Client: A glutamate on the target's helix sits against two of my nanobody's loops at once. The target is a DUF6894 domain-containing protein from Devosia.

Target sequence: MRRFYFDIALNNEIKEDTEGVDLLDDGAARREAVLTIASIAAEAIPQDGPLNIAISVLDEREVQVFRARVTFDFDDSKKTRQAARLQRHKVE

Starting nanobody: EVQLVESGGGVVQPGGSLRLSCVASRIEDYYPHRAWYRQTPGNQRDWLATIPSSGYINYADSVKGRFTVSRDNAKNTVYLQMNSLRPEDTALYYCRDRILEYWGQGTLVTVSS

A model of the two together, with the target as the first chain:
């Protein structure tokens, strides 16, 4: 069991975790972080505009052991399939 | 506005048991960092337990062996089973989402003869 801290950045707002949670190991902390960021994204995605979420997992020494980021943006402009193909190729 | 609702509080004799519920109405199927706290008048809220998604529930030493946390994700509900209750367990009990910083309104537990 080791204590891990989960700092969250949602767009421009940062929330530091000062309490932490005891988890088995770094693998457990990584799984926890992935589930957490996925859940935040699912809650937030219905909003208009871009979404940028980051989670940093720190150990007791304040060393980052894992970081994940989710970005979401959408385009609701109407396009033919042909126009959409060109867009994907260009963005690559 | 409040998105967490605690229930199940009441009056119970010393040595008795209660089960509290915390229902989330607007947070979908995620609860990796749900936590229970309690507060007596004039004091800070005391941490009791944290339930991570990976199965090891963290308990404060003051309640280990007497309190048990569980969850039912299909109902968006986290439970606090309180056994062997003592008069010093009398408090307002709160549920918290540590990630989104939501608190419930609390449910009162009174342990007295």
């Amino acid at each position: 069991m080791r204590r891990f801290y989960f700092d969250i950045a949602l767009n421009n707002e940062i929330k530091e975790d000062t309490e932490g949670v005891d988890l088995l190991d770094d693998g457990a902390a990584r799984r926890e972080a992935v589930l957490t960021i996925a859940s935040i994204a699912a809650e937030a995605i219905p909003q208009d505009g871009p979404l940028n979420i980051a989670i940093s997992v720190l150990d007791e020494r304040e060393v980052q052991v894992f970081r994940a980021r989710v970005t979401f943006d959408f385009d609701d402009s109407k396009k033919t399939r042909q126009a959409a193909r060109l867009q994907r190729h260009k963005v690559e | 506005e409040v998105q967490l609702v605690e229930s199940g509080g009441g009056v119970v004799q010393p040595g008795g048991s209660l089960r509290l519920s915390c229902v989330a109405s607007r947070i979908e199927d995620y609860y990796p960092h749900r936590a229970w706290y309690r507060q007596t008048p004039g004091n800070q809220r005391d941490w009791l337990a944290t339930i991570p998604s990976s199965g090891y529930i963290n308990y404060a030493d003051s309640v280990k062996g007497r309190f048990t946390v569980s969850r039912d994700n299909a109902k968006n509900t986290v439970y606090l089973q309180m056994n062997s209750l003592r008069p010093e367990d009398t408090a307002l009990y709160y549920c918290r989402d540590r990630i989104l910083e939501y608190w419930g309104q609390g449910t009162l537990v009174t342990v007295s003869s």

Consultant: That is the target's Glu32, numbering sequentially along each chain rather than by an antibody scheme. The binder's Ser53 and Ser54 in CDR2 hydrogen-bond to it, and His33 in CDR1 rests against it. Elsewhere, the binder's Arg96 and Arg98 in CDR3 form salt bridges with an acidic loop carrying the target's Asp17 and Glu19. All structures and binding outcomes here come from computation, and none is measured.

Client: What does the first round, arginine in place of the binder's Pro32, do?

Consultant: It is predicted to improve binding. Proline at this CDR1 position only touches the target's Thr36. Arginine lies along the target's Ser39 and Ile40, hydrogen-bonds to the side chain and backbone of Ser39, and forms a salt bridge with Glu43. Its reach and positive charge probably suit this acidic end of the helix. This design becomes the parent, the best so far, on which the next mutation is made.

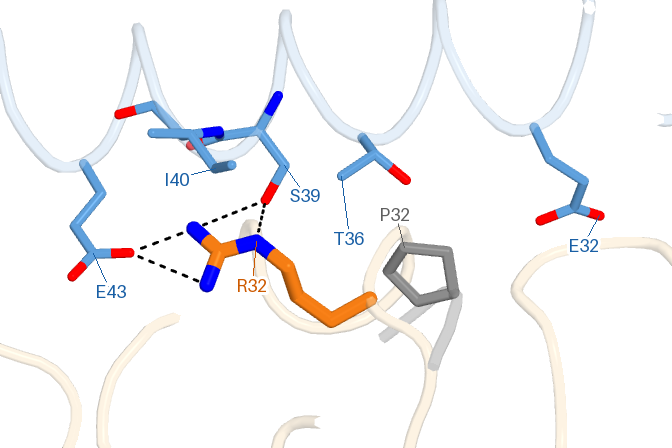
Arginine (orange) in place of Pro32 (gray), with the target's Thr36, Ser39, Ile40 and Glu43 in blue. The close-ups each come from a single predicted structure, whose polar contacts are dashed; the description keeps to bonds found in a majority of the models.

Client: And asparagine in place of Ile99, in the binder's CDR3?

Consultant: That scores above the parent and is carried forward. Isoleucine touches the target's Phe6, Ile8 and Thr36, while asparagine keeps only Thr36. However, the binder's Ile27 now meets the target's Glu43, and the binder's Leu100 meets Lys15. The loops may settle better around a polar residue, since losing hydrophobic contacts would not itself explain a gain.

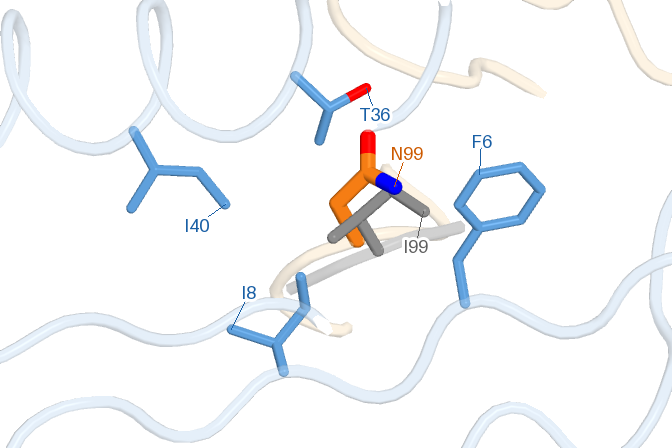
Asparagine in place of Ile99, beside the target's Phe6, Ile8 and Thr36.

Client: What about aspartate in place of Asn58, in CDR2?

Consultant: The predicted effect is negative, so asparagine stays. It rests on the target's Asp22 and hydrogen-bonds to that residue's backbone. Aspartate gains a salt bridge with the target's Arg3, but loses the hydrogen bond and brings a negative charge close to Asp22. Those costs seem to outweigh the new pairing.

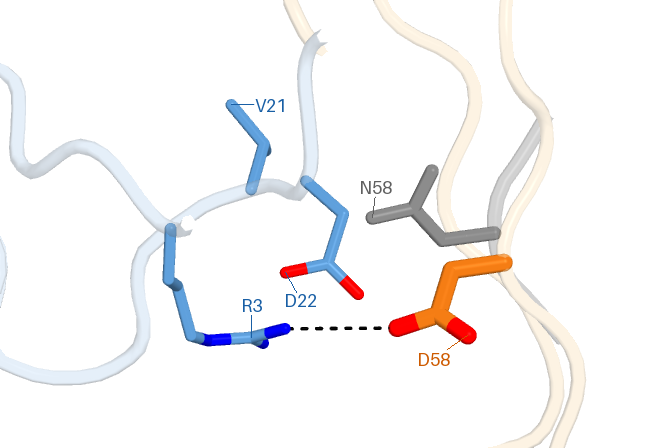
Aspartate in place of Asn58, with the target's Arg3, Val21 and Asp22.

Client: How does leucine in place of the binder's Tyr31 fare?

Consultant: It scores far below the parent. This CDR1 tyrosine lies against the target's Leu35 and Ser39 and makes a backbone hydrogen bond to Thr36. With leucine, the nanobody has no reliable predicted placement, so there are no new contacts to compare. Leucine may be a poor substitute for a broad ring against the helix.

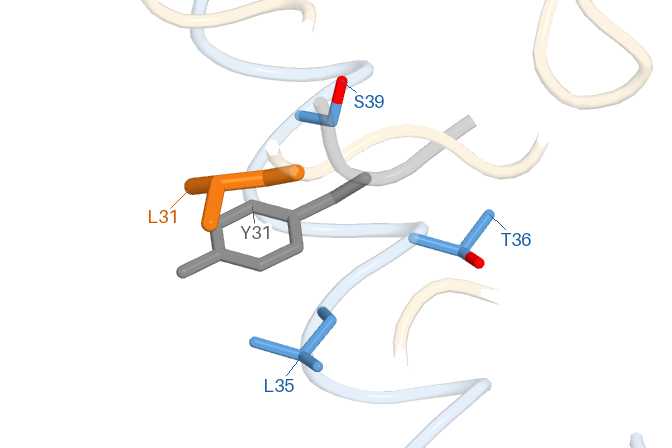
Leucine in place of Tyr31, near the target's Leu35, Thr36 and Ser39.

Client: What happens with asparagine in place of the binder's Arg32?

Consultant: It is predicted to impair binding greatly, and the modelled complex becomes uncertain. Asparagine can form hydrogen bonds, but it is short and neutral. It presumably cannot span the target's Ser39, Ile40 and Glu43 as arginine does, and it cannot form the salt bridge.

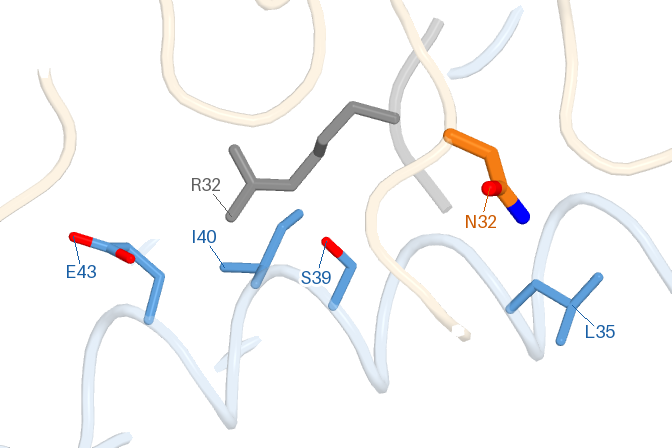
Asparagine in place of Arg32, with the target's Ser39, Ile40 and Glu43.

Client: And serine in place of Asn58 on the binder?

Consultant: That scores below the parent. Serine makes no lasting contact with the target, probably because it is too short to reach the backbone of Asp22. The binder's Tyr37 also stops packing against the target's Glu19, as it does with aspartate at 58. Both replacements give up the backbone hydrogen bond, which suggests that it matters.

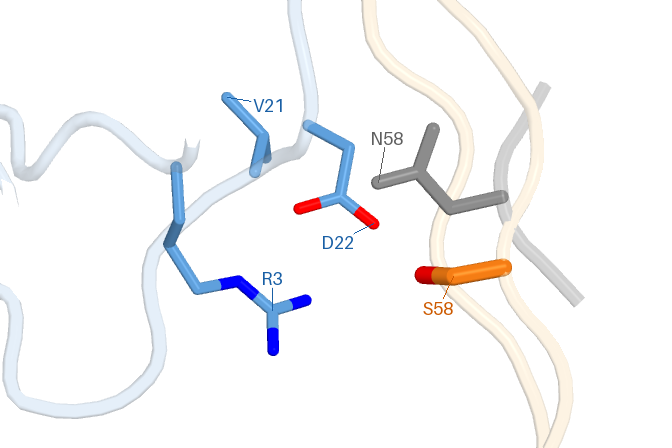
Serine in place of Asn58, near the target's Arg3, Val21 and Asp22.

Client: What does serine in place of the binder's Asn99 do?

Consultant: Its predicted effect is negative. Asparagine sits against the target's Thr36, whereas serine only grazes Thr36 and Ile8. The contacts that the binder's Ile27 and Leu100 gain with asparagine also disappear. Polarity alone is apparently not enough, and the side chain may need to fill some space as well.

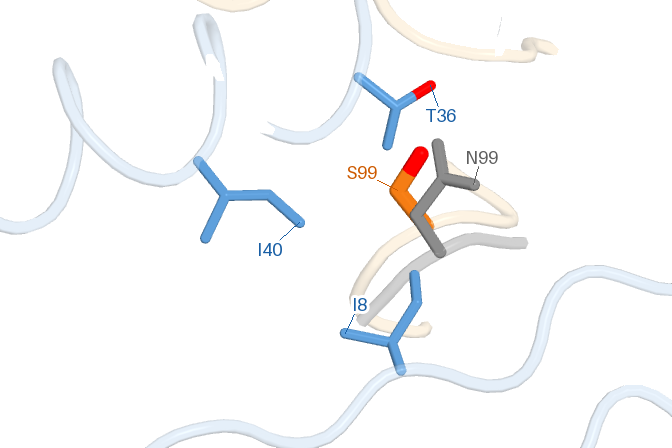
Serine in place of Asn99, with the target's Ile8, Thr36 and Ile40.

Client: And phenylalanine in place of that same Asn99?

Consultant: It scores far below the parent, which keeps asparagine. No dependable arrangement of the two proteins emerges. The target's Phe6 and Ile8 offer hydrophobic surface nearby, but a rigid ring may be too bulky for the spot asparagine occupies beside Thr36.

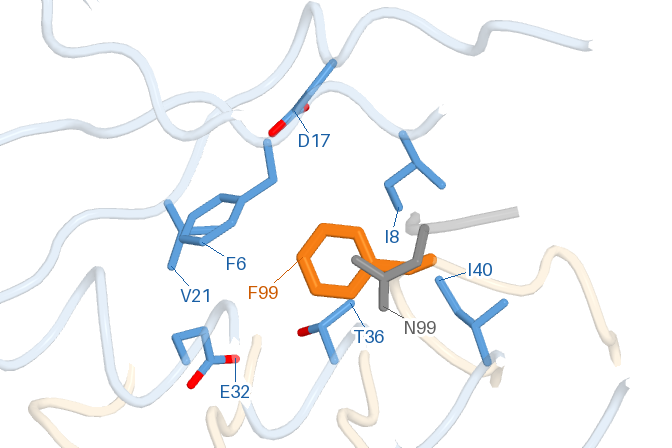
Phenylalanine in place of Asn99, among target residues including Phe6, Ile8 and Thr36.

Client: How about threonine in place of Tyr31, in CDR1?

Consultant: The predicted effect is strongly negative, and the binder's position on the target is unresolved. A short, branched side chain probably cannot cover the target's Leu35 and Ser39 as tyrosine does. With leucine also faring badly, the ring itself may matter, either for contact or for the shape of the loop.

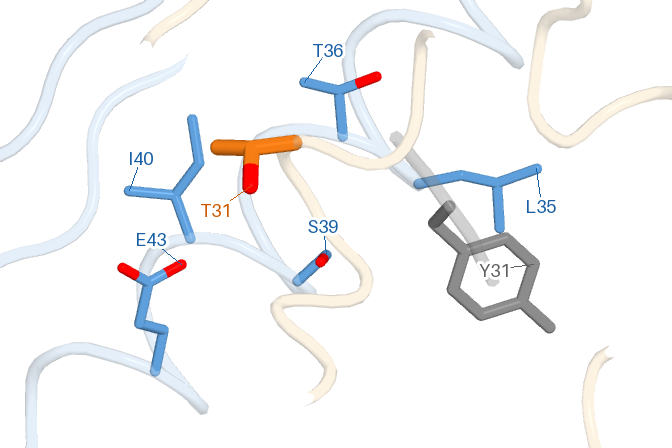
Threonine in place of Tyr31, laid onto the parent's pose beside the target's Leu35, Thr36 and Ser39.

Client: What comes of tryptophan in place of Leu100, in CDR3?

Consultant: This mutation is predicted to impair binding severely. Leucine touches both Lys15 and Ile40 of the target, bridging a strand and the helix. The tryptophan variant gives no trustworthy structure of the complex, so crowding by its large double ring is only a plausible explanation.

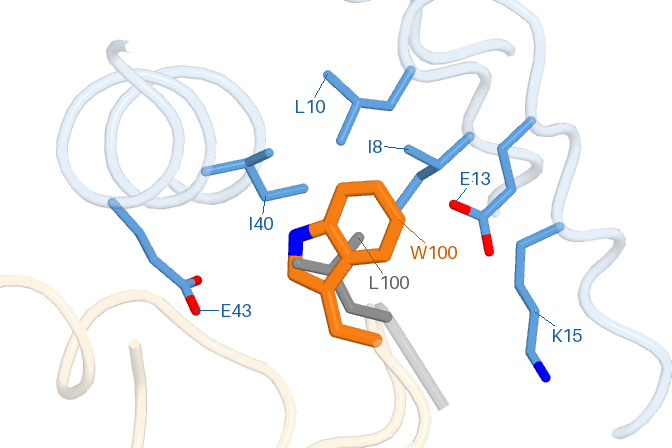
Tryptophan in place of Leu100, with the target's Ile8, Leu10, Lys15 and Ile40.

Client: And asparagine in place of Gly55, in CDR2?

Consultant: It scores far below the parent. Glycine makes a backbone hydrogen bond to the target's Glu32, and the variant cannot be placed with confidence. Having no side chain, glycine allows tight turns and close approach, and the loop may need either to wrap around that glutamate.

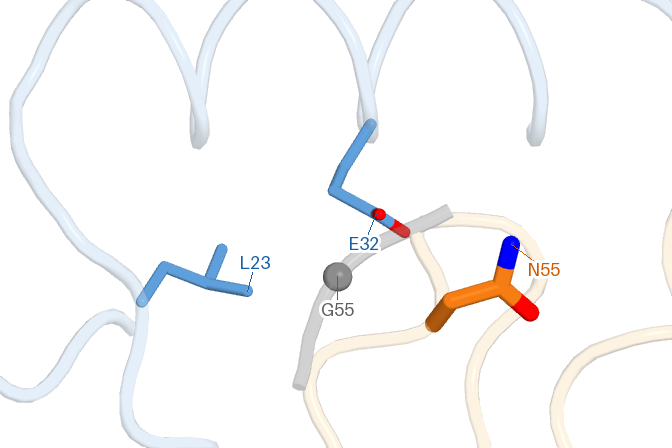
Asparagine in place of Gly55, laid onto the parent's pose near the target's Leu23 and Glu32.

Client: What about phenylalanine in place of the binder's Leu100?

Consultant: The predicted effect is negative and large, and how the variant would sit on the target is unclear. Both aromatic replacements fare badly, which suggests that the space by the target's Lys15 and Ile40 suits leucine's smaller, more adaptable shape.

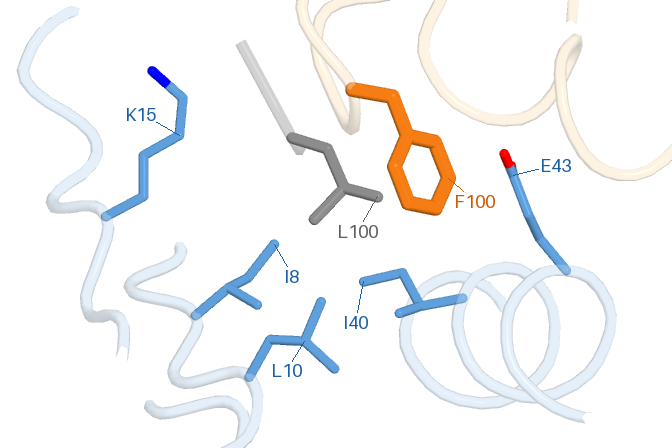
Phenylalanine in place of Leu100, near the target's Leu10, Lys15 and Ile40.

Client: How does the round with alanine in place of the binder's Arg32 go?

Consultant: Alanine scores far below arginine and leaves no convincing binding geometry. A methyl group can supply neither side-chain hydrogen bonds to the target's Ser39 nor a salt bridge to Glu43. As with asparagine, the likely loss is length and charge, though these variants do not separate the two.

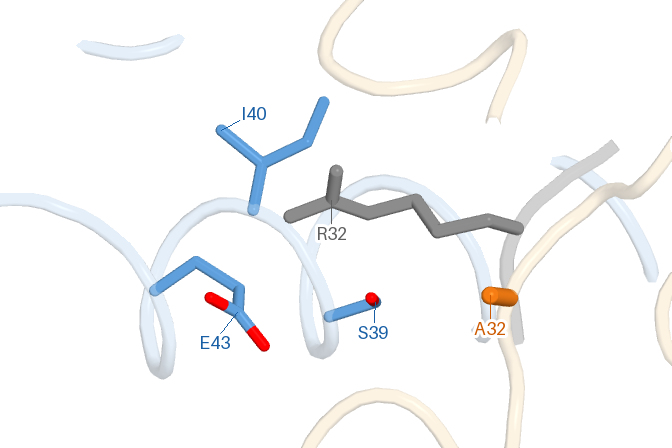
Alanine in place of Arg32, with the target's Ser39, Ile40 and Glu43.

Client: And leucine in place of Pro52, in CDR2?

Consultant: It is predicted to improve binding greatly, and this design becomes the parent. Leucine keeps proline's contacts with the target's Val21 and Leu23 and also reaches Glu32. The binder's Ser53 trades its side-chain hydrogen bond to the target's Glu32 for one to Thr36 and touches Leu35, while the binder's Tyr56 meets Leu23. The binder's Tyr31 gives up its contacts with Leu35 and Thr36. Fuller coverage of the hydrophobic patch probably outweighs that loss, and removing proline may also let the loop adjust.

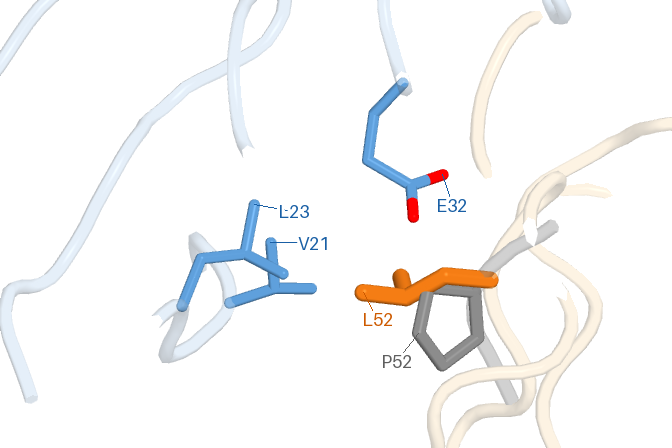
Leucine in place of Pro52, beside the target's Val21, Leu23 and Glu32.

Client: On that parent, what does tryptophan in place of Asn99 do?

Consultant: It scores far below the parent. Tryptophan keeps the contact with the target's Thr36, adds Phe6, Ile8 and Lys15, and hydrogen-bonds to the backbone of Phe6. Yet the binder's Leu100 loses the target's Lys15, and the binder's Arg32 loses its bond to the Ser39 backbone. The contacts do not fully explain so large a drop, but bulk here may displace neighbors. More contacts need not mean a better design.

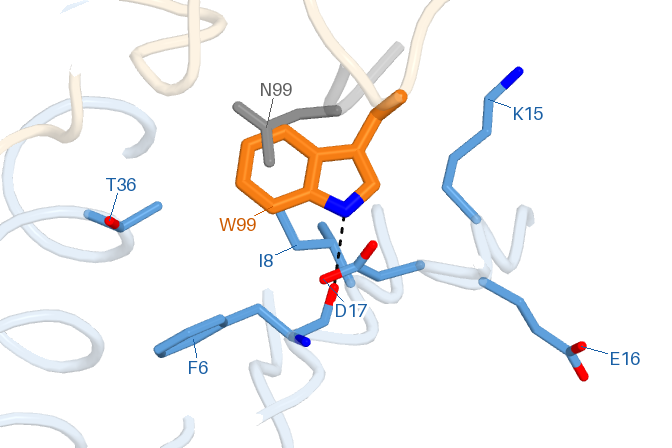
Tryptophan in place of Asn99, with the parent laid onto the new pose near the target's Phe6, Ile8, Lys15 and Thr36.

Client: What about asparagine in place of Ser54, in CDR2?

Consultant: The predicted effect is negative, so serine stays. Serine hydrogen-bonds to the target's Glu32 through both backbone and side chain, while asparagine keeps only the backbone bond. The binder's Ser53 regains its own side-chain bond to Glu32, apparently without making up the difference.

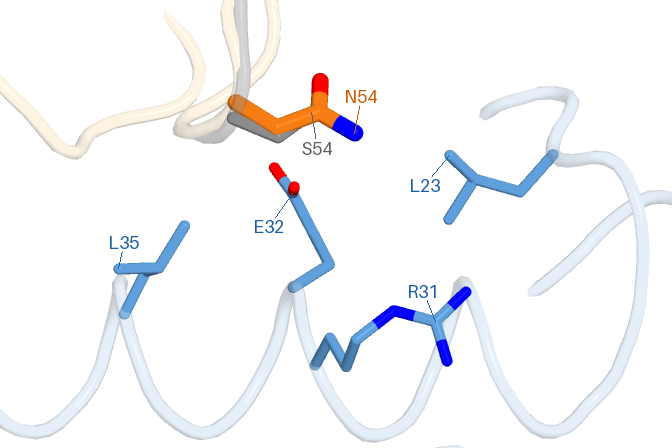
Asparagine in place of Ser54, with the target's Leu23, Arg31, Glu32 and Leu35.

Client: And arginine in place of that Ser54?

Consultant: It is predicted to impair binding and is not kept. Arginine retains the backbone bond and lies against the target's Arg31, Glu32 and Leu35, but brings its positive charge close to Arg31. Repulsion may contribute, although both replacements lose serine's hydroxyl bond to Glu32, which is the simpler shared explanation.

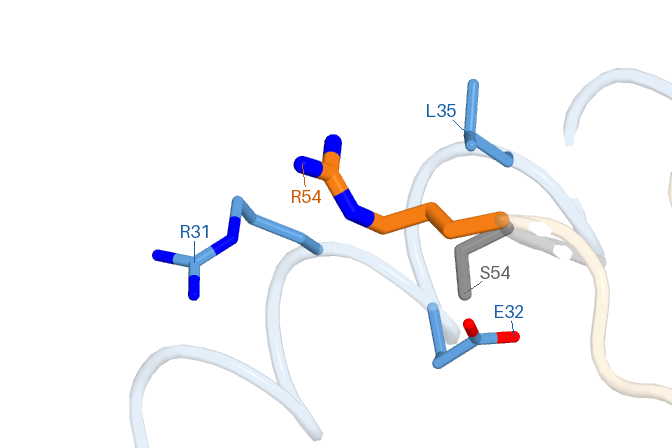
Arginine in place of Ser54, beside the target's Arg31, Glu32 and Leu35.

Client: Which design comes out best overall?

Consultant: The one with arginine in place of Pro32, leucine in place of Pro52 and asparagine in place of Ile99. It scores far above the start, and its interface is predicted with confidence.

Final nanobody: EVQLVESGGGVVQPGGSLRLSCVASRIEDYYRHRAWYRQTPGNQRDWLATILSSGYINYADSVKGRFTVSRDNAKNTVYLQMNSLRPEDTALYYCRDRNLEYWGQGTLVTVSS

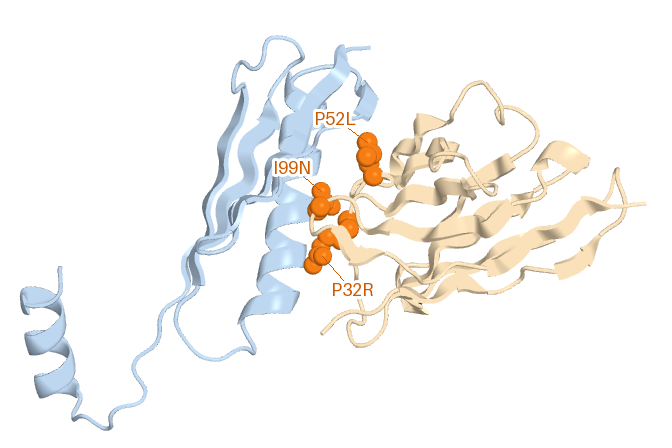
The final complex, with the target pale blue, the binder pale orange and the changed side chains of Arg32, Leu52 and Asn99 as orange spheres.

Client: So what does this target want from a binder?

Consultant: Along the helix, the predictions favor a long, positive side chain at binder position 32 to reach the target's Ser39 and Glu43, with tyrosine beside it at 31. Around the target's Glu32, they favor the binder's small Ser54 and Gly55, both hydrogen-bonding to it.

Toward the strands, they favor leucine at binder position 52 over the target's Val21 and Leu23, and leucine at 100 between Lys15 and Ile40. Asparagine does best among the residues tried at 58, against the target's Asp22 backbone, and at 99, against Thr36. The binder's Arg96 and Arg98 still pair with the acidic loop, though no round tests them.

The predictions argue against aromatic bulk at binder positions 99 and 100, shorter side chains at 31, 32, 58 and 99, larger ones at 54 and 55, and like charges beside the target's Asp22 or Arg31.